Substitutions in a minibinder against a hemerythrin-like protein

The target is a hemerythrin-like domain-containing protein from Micromonosporaceae.

Target sequence: MPDTDTPVTPGPEEDVVDLLLAQHAQIEQLFLLVVGGTGDTRRDAFDDLVKLLAAHETAEEEVVHPLARTLPGGGGDAMVDDRLDEERQAKETLQTLIKGGVDADGFDTGIVLLRDAVLTHARYEERYEFPQLRQHVPVDRLRSLATAVRAAEASAPTRPHPSAQSAKGNLAAGPVLAVIDRVRDAVRKPADS

Starting binder, the first reference: MTKEELKKMSKEELIDLFKENYKEAFKYREEYENGELDDEEDFSRYLKLFRIILMIAVILIFF

Here is the predicted structure of the unmutated complex.
């Protein structure tokens, strides 16, 4: 049963695996909304899914896969190359769905095929890659990576959508300083747990 | 800019480059929100900056 007292929004102690797992859950939820939705609800969920998938896969390409190539149990270059090929194929499928739009013939079949591919890919990462990061990368560095991903995501362009009422915030150099501080803290602590 | 080129830079240079790219990301965000940019390319530019920011951060965290 889920812990109802645990914050859904990532906090300063969150590591990058926590962040990526939360995104896997968000992606799965968006797929449910697209598959089960109609009209504006389906279109808005699909737009959100496109954006989250693109950013999520970019973060995996820069953070997860380079580490997985070098860590024990990660399967080496061949297994990581397979993951990258899955991401490329998913991007191609997504582009086809974007061009046709949510009302096109074939969207319902295409979105189900995309979901199955993305979730199978996500299960592989959860089973074989994320545990390697947690086992072999110091927790302070995993937390610094989460801070960096959150900082990059905070710079995302947000335009008022007709069906969305998201609040906008100005972000200062605070997230940059947080990343720098985590690097300096990790270097200065010779006794790591 | 390649990861290998970034690894040759000093930490101070990398921090300055991170700050530059982060400011650029917010500049594009403001231009997009003010209607100054074409919607179809805005997210692609963000992803490029997202990637550069993360490459620099990974280097700073590990090297």
């Amino acid at each position: 049963m889920p812990d109802t007292d645990t914050p859904v929004t990532p906090g300063p102690e969150e590591d990058v695996v926590d962040l990526l797992l939360a995104q896997h859950a968000q992606i799965e939820q968006l797929f449910l909304l697209v598959v089960g939705g109609t009209g504006d609800t389906r279109r808005d969920a699909f737009d959100d899914l496109v954006k989250l998938l693109a950013a999520h896969e970019t973060a995996e390409e820069e953070v997860v896969h380079p580490l997985a190539r070098t860590l024990p149990g990660g399967g080496g270059d061949a297994m990581v190359d397979d993951r990258l090929d899955e991401e490329r194929q998913a991007k191609e499928t997504l582009q086809t769905l974007i061009k046709g739009g949510v009302d096109a013939d074939g969207f319902d079949t295409g979105i189900v095929l995309l979901r199955d591919a993305v979730l199978t890919h996500a299960r592989y990462e959860e089973r074989y890659e994320f545990p390697q990061l947690r086992q072999h990368v110091p927790v302070d560095r995993l937390r610094s990576l989460a801070t960096a991903v959150r900082a990059a995501e905070a710079s995302a362009p947000t335009r008022p959508h007709p069906s969305a009422q998201s609040a906008k915030g100005n972000l200062a150099a605070g997230p940059v300083l947080a990343v720098i501080d985590r690097v300096r803290d990790a270097v200065r602590k010779p006794a790591d747990s | 800019m390649t990861k290998e080129e970034l690894k040759k830079m000093s930490k101070e240079e990398l921090i300055d480059l991170f700050k530059e790219n982060y400011k650029e990301a917010f500049k594009y965000r403001e231009e997009y929100e003010n209607g100054e940019l074409d919607d179809e390319e805005d997210f692609s530019r963000y992803l490029k900056l997202f990637r550069i920011i993360l490459m620099i951060a990974v280097i700073l965290i590990f090297f």

All structures and binding outcomes here are computed predictions, not laboratory measurements.

Step 1. What does Y22->M + R29->K + L54->M do? In binder helix 2, Y22 hydrogen-bonds to the target's A151 backbone and touches P175 and V176, while R29 bonds to the A154 backbone. In helix 3, L54 meets target A59, E62, A148 and V149.

Result: The trio is predicted to strengthen binding and becomes the reference. M22 keeps target A151 and V176 without the hydrogen bond, K29 bonds to the A156 backbone instead, and M54 drops A59. Flexible methionines may fit these largely nonpolar patches better, but no substitution can be credited alone.

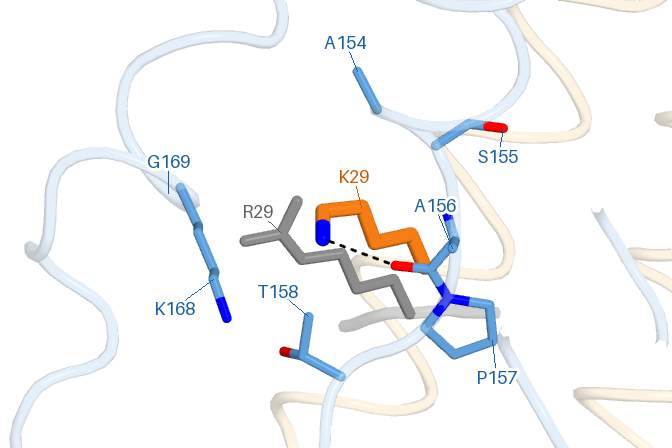
R29->K beside target A154, S155 and A156, with the old side chain gray, the new one orange and target residues blue. Dashes in these pictures mark polar contacts in a single prediction; some don't hold up in repeat predictions, and the text doesn't count them.

Step 2. How does F26->V + F50->I + V58->L fare? Binder F26, in helix 2, rests against target A154, S155, A172 and V176. In helix 3, F50 covers target T58, A59, A152 and E153, and V58 grazes target E62, V63 and L145.

Result: It is predicted to be severely damaging and is dropped. The binder can no longer be placed reliably on the target, so there are no new contacts to show which substitution is responsible.

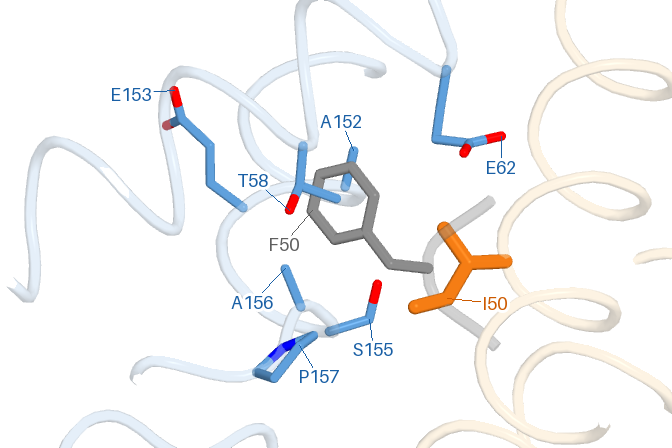
F50->I near target T58, A152 and E153.

Step 3. What follows from I15->Y + K29->M + M55->E? Binder I15, in helix 2, has no consistent partner. K29 touches target S155 and bonds to the A156 backbone, and M55, in helix 3, lies against target E62.

Result: The set is predicted to weaken binding greatly, and the reference stands. Y15 reaches target R184, M29 loses the backbone bond, and E55 puts a negative charge beside target E62. Repulsion and the lost bond are both plausible causes.

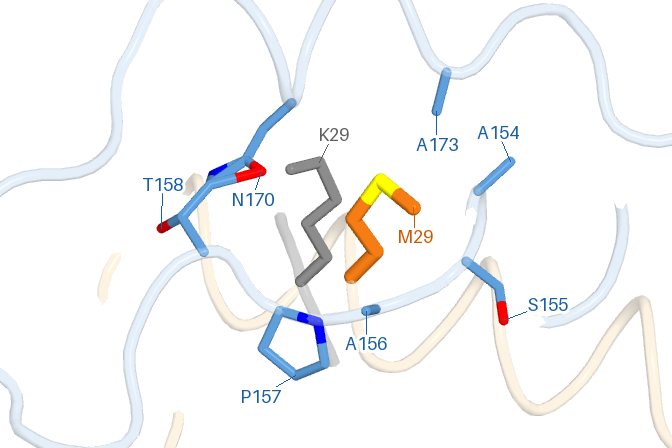
K29->M near target S155 and A156.

Step 4. What is the effect of Y32->T + F62->N? Binder Y32, in helix 2, leans on target loop residues P157 and T158. F62, at the end of helix 3, sits against target V137, R141 and L145.

Result: The pair is predicted to be highly damaging and is not kept. T32 only brushes target P157, N62 only brushes R141, and binder F43 shifts to different partners. The small polar side chains probably cannot cover the surfaces the rings did, though their separate costs are unknown.

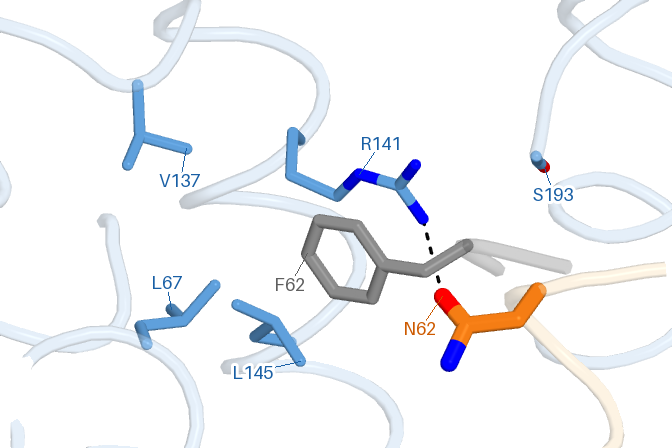
F62->N near target V137, R141 and L145.

Step 5. What does F26->Q do by itself? The binder's ring contacts target A154, S155, A172 and V176.

Result: It is predicted to be tolerated, with no clear gain, so the reference stays. Q26 touches target L171 instead, while binder M22 picks up target A152 and binder L47 picks up target A55. A ring at position 26 appears dispensable.

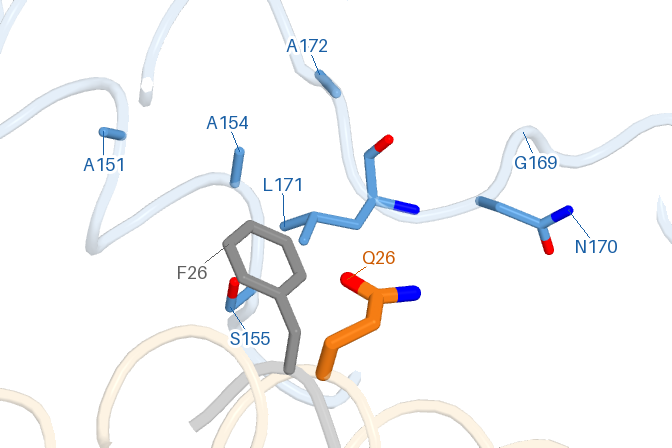
F26->Q near target S155, L171 and A172.

Step 6. What about F26->Q + F50->Q? Binder F26 lies by target A154, S155, A172 and V176, and F50 spans the target helices bearing T58 and A152.

Result: Predicted binding is about the same, and neither substitution is kept. Q26 skims target S155. Q50 still touches target T58 and A152 and hydrogen-bonds to the A55 backbone, which may offset the lost ring. Simply losing these two phenylalanines therefore seems not to explain step 2.

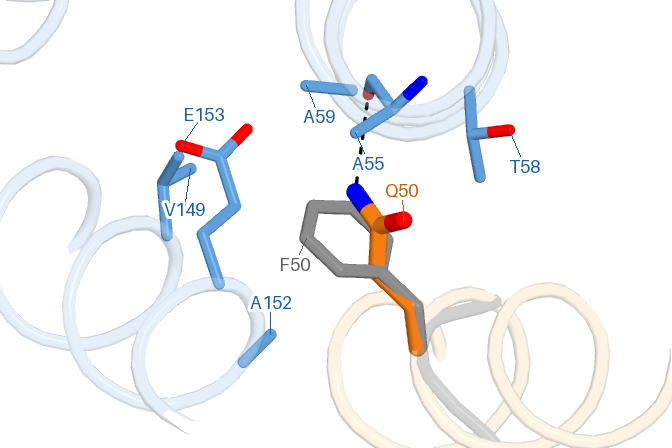
F50->Q near target A55, T58 and A152.

Step 7. How does R51->K + M54->F compare? Binder R51, in helix 3, touches target T58 and forms salt bridges with E61 and E62, although the like-charged target K91 is close. Binder M54 meets target E62, A148 and V149.

Result: The pair is predicted to weaken binding sharply and is discarded. The new lysine touches target E62 but makes no salt bridge. F54 reaches target T58, A59 and A152, while binder Y46 loses its bond to the A152 backbone. Lost charge pairing, crowding by the rigid ring, or both could be responsible.

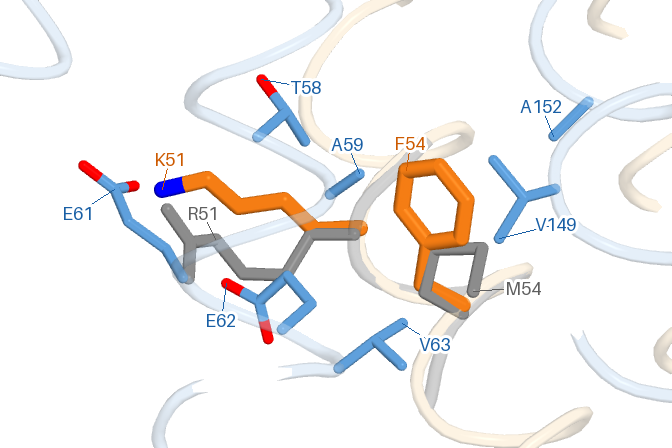
R51->K + M54->F near target T58, E61, E62 and A152, with the old binder laid onto the new pose.

Step 8. What happens with Y46->W? Binder Y46, in helix 3, hydrogen-bonds to the target's A152 backbone and lies along S155, A156 and P157.

Result: Tryptophan is predicted to be advantageous and enters the reference. W46 keeps the contacts with target S155 to P157, adds A55, and trades the A152 bond for bonds to the backbone and side chain of S155. The larger ring probably fills the space between helix and loop better while still offering a hydrogen-bond donor.

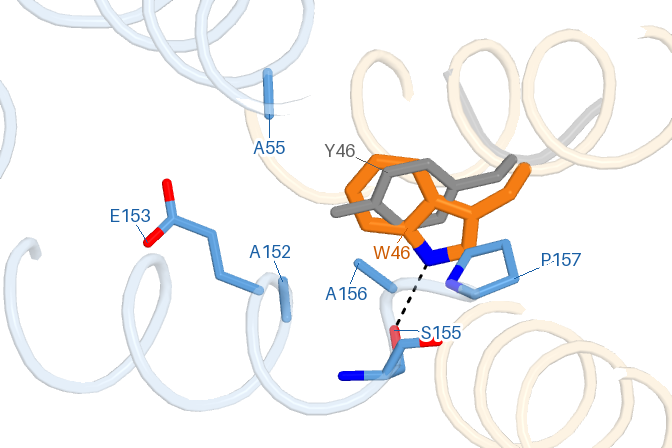
Y46->W near target A55, S155, A156 and P157.

Step 9. What does Y28->I bring? Binder Y28, in helix 2, makes only glancing contact with target P157.

Result: It is predicted to strengthen binding and is carried forward. I28 settles against target P157, suggesting that from this position a compact nonpolar side chain meets the proline ring more easily than tyrosine does.

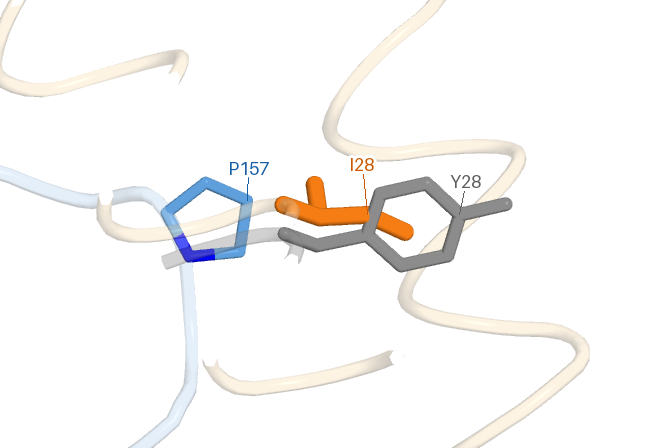
Y28->I beside target P157.

Step 10. How does I61->H fare? Binder I61, late in helix 3, touches target R141, S144 and L145, and its backbone hydrogen-bonds to R141.

Result: It is predicted to be tolerated, and the reference keeps I61. H61 retains those contacts, bonds to target S144 and reaches V187, while binder F62 loses target R141. The gains and losses may roughly cancel.

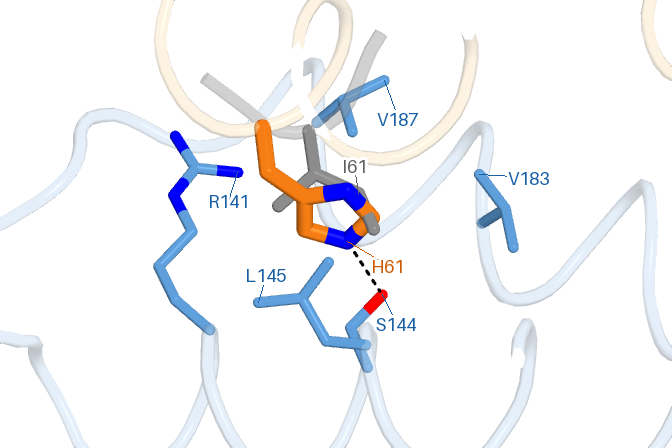
I61->H near target R141, S144, L145 and V187.

Step 11. What is the effect of K11->L? Binder K11, early in helix 2, rests on target V187.

Result: Binding is predicted to change little, so K11 stays. L11 has no lasting contact with the target, which suggests that the lysine's touch on V187 contributes little.

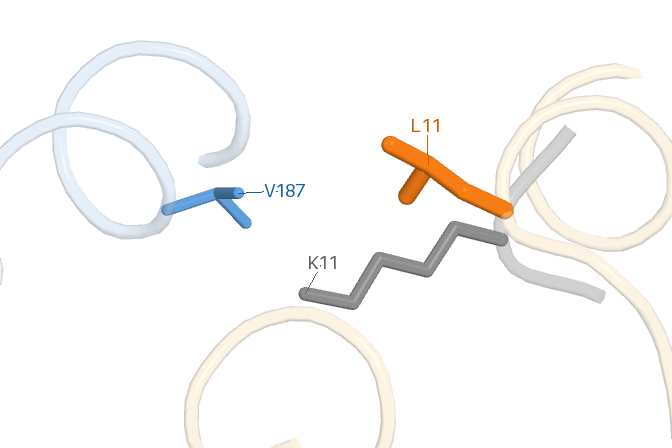
K11->L near target V187.

Step 12. What follows from M55->Q? Binder M55 lies against target E62.

Result: Glutamine is predicted to be neutral and is not adopted. Q55 stays against target E62 and adds a hydrogen bond to it. Such a bond may do little more than replace those both groups would make with water.

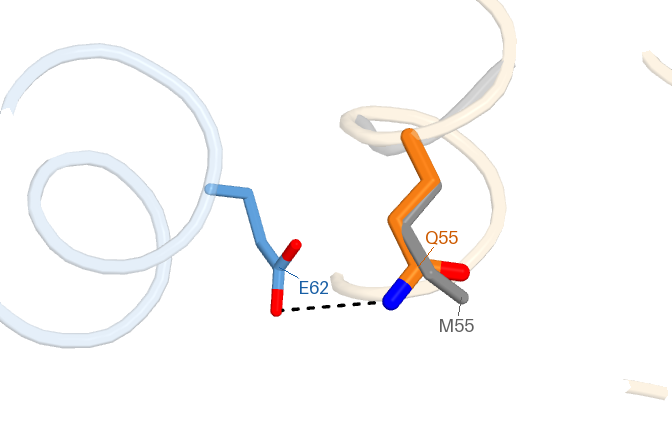
M55->Q beside target E62.

Step 13. What does D42->A + F63->Q do? Binder D42, in helix 3, just reaches target P157, and the binder's terminal F63 has no regular partner.

Result: The pair is predicted to be advantageous and becomes the reference. A42 sits against target P157, while Q63 remains unengaged. Alanine plausibly suits the nonpolar proline better than a charged aspartate does, but a contribution from Q63 cannot be excluded.

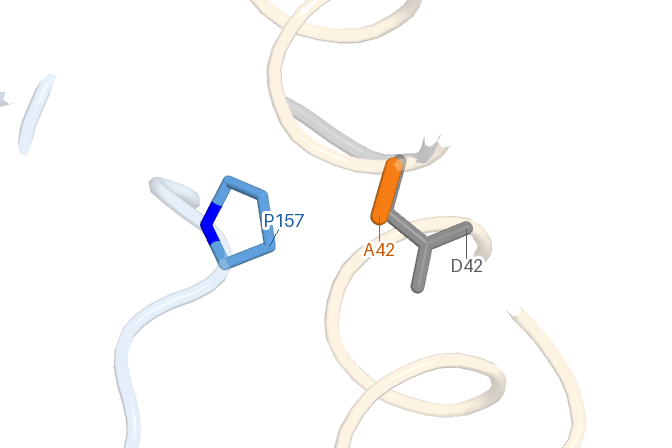
D42->A beside target P157.

Step 14. What happens with W46->V? Binder W46 contacts target A55, S155, A156 and P157 and hydrogen-bonds to S155.

Result: Valine is predicted to weaken binding greatly, so W46 stays. V46 still touches target S155 and P157 but loses A55, A156 and the hydrogen bonds, and binder Y32 loses target T158. Together with step 8, this suggests that the site needs a large ring able to donate a hydrogen bond.

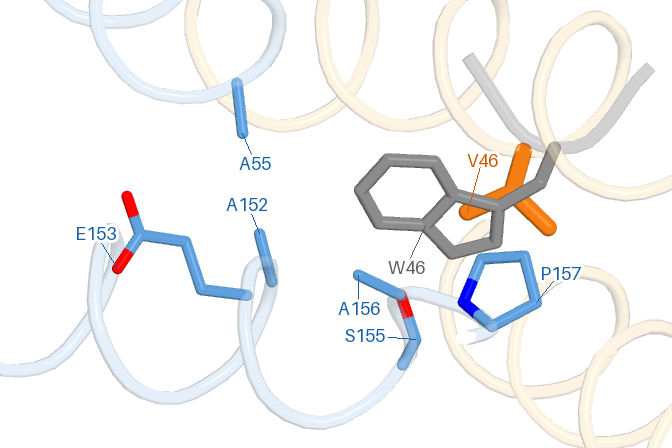
W46->V near target A55, S155, A156 and P157.

Step 15. How does E33->H compare? In the current reference, binder E33, in helix 2, makes no persistent target contact.

Result: It is predicted to be tolerated, leaving the reference unchanged. H33 bonds to the target's T158 backbone and touches P160. These contacts bring no clear benefit, perhaps because they lie at the rim of the interface.

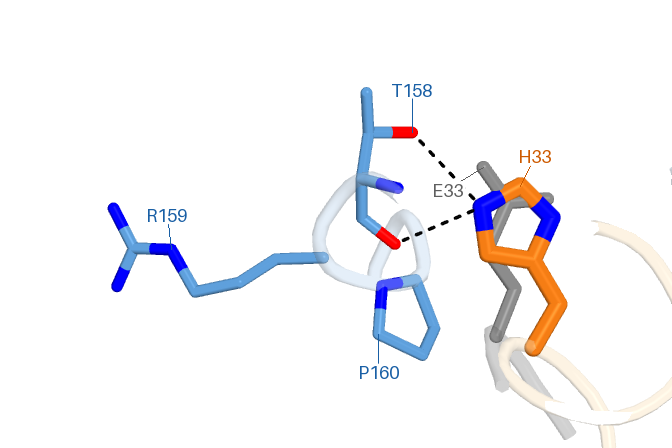
E33->H near target T158, R159 and P160.

Step 16. What about F26->Y + E33->V? Binder F26 now touches target A154, S155 and A172, and E33 has no settled partner.

Result: Predicted binding stays about level, and the pair is not kept. Y26 holds the same contacts and adds target L171, while V33 remains free. Binder M22 loses target A151 and binder W46 loses its bond to the S155 backbone, possibly offsetting any gain.

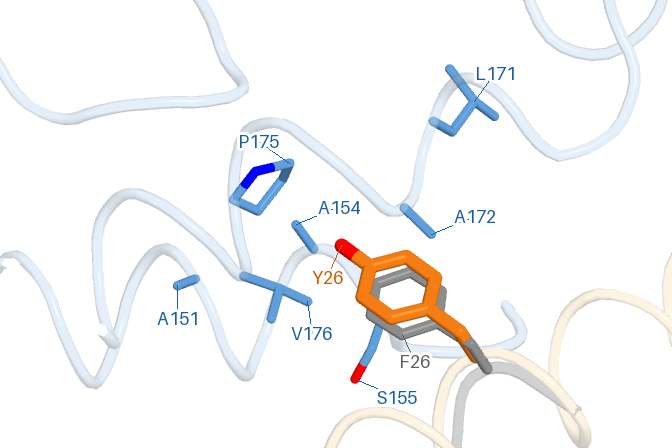
F26->Y near target A154, S155, L171 and A172.

Step 17. What does F26->Y + E33->H do? Again binder F26 starts against target A154, S155 and A172, with E33 unengaged.

Result: The combination is predicted to be neutral, and the reference holds. Y26 touches only target S155, H33 bonds to the T158 backbone, and binder M22 and W46 show the same losses as in step 16. Both substituted positions seem fairly permissive.

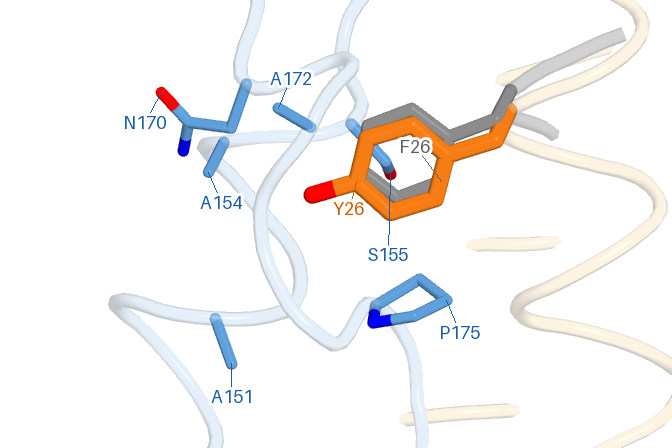
F26->Y near target A151, A154, S155 and A172.

Step 18. What is the effect of M55->K? Binder M55 still lies against target E62.

Result: Lysine is predicted to be tolerated without clear gain, and M55 stays. K55 forms a salt bridge with target E62, but binder K3 loses its own bridge to that residue, so one charge pair may simply replace another.

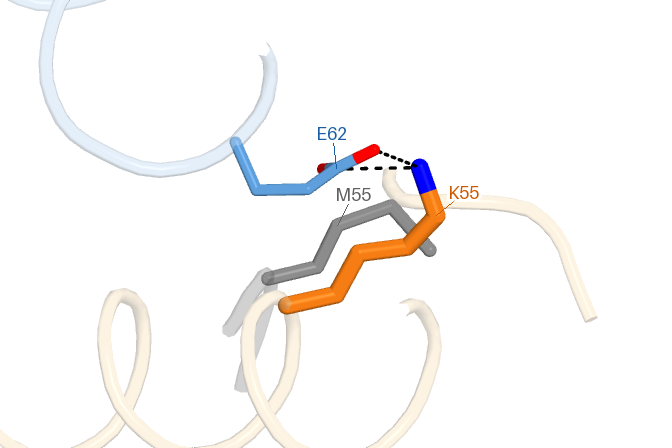
M55->K beside target E62.

The best design is the reference from step 13, which is predicted to bind far better than the start. It carries Y22->M + Y28->I + R29->K + D42->A + Y46->W + L54->M + F63->Q.

Best sequence: MTKEELKKMSKEELIDLFKENMKEAFKIKEEYENGELDDEEAFSRWLKLFRIIMMIAVILIFQ

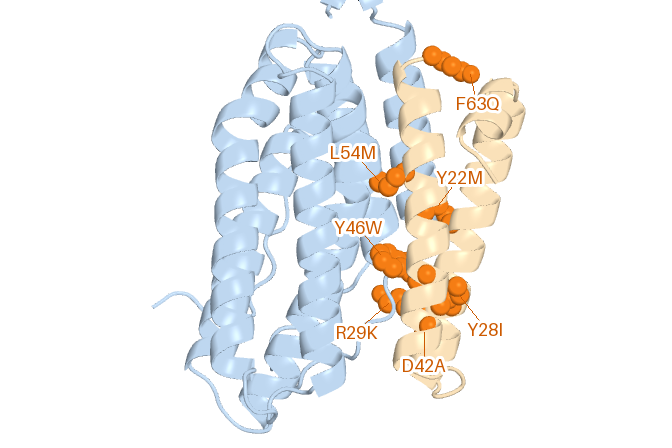
The whole final complex, with the target pale blue, the binder pale orange and side chains that differ from the start shown as orange spheres.

The predictions favor a binder that closely covers the target stretch from S155 to T158. Binder position 46 gives the clearest evidence: tryptophan is preferred to tyrosine, and valine does far worse than tryptophan. Near target P157 they also favor isoleucine at binder position 28 and, judging from combined substitutions, alanine at 42, tyrosine at 32 and a hydrogen-bond donor such as lysine at 29.

Along the target's helices, the favored binder has arginine at 51 to pair with target E61 and E62, methionines at 22 and 54, and phenylalanine at 62 against target V137, R141 and L145. These preferences also rest on combined substitutions. Binder positions 11, 26, 33 and 61 allow some variety, 50 accepts glutamine alongside Q26, and 55 accepts glutamine or lysine, but added polar contacts at these sites bring no clear predicted gain.

The predictions argue against a small side chain at binder position 46. With less certainty about the individual cause, they also disfavor small polar residues at 32 and 62, an acid at 55 facing target E62, lysine at 51 together with phenylalanine at 54, and the combination of V26, I50 and L58.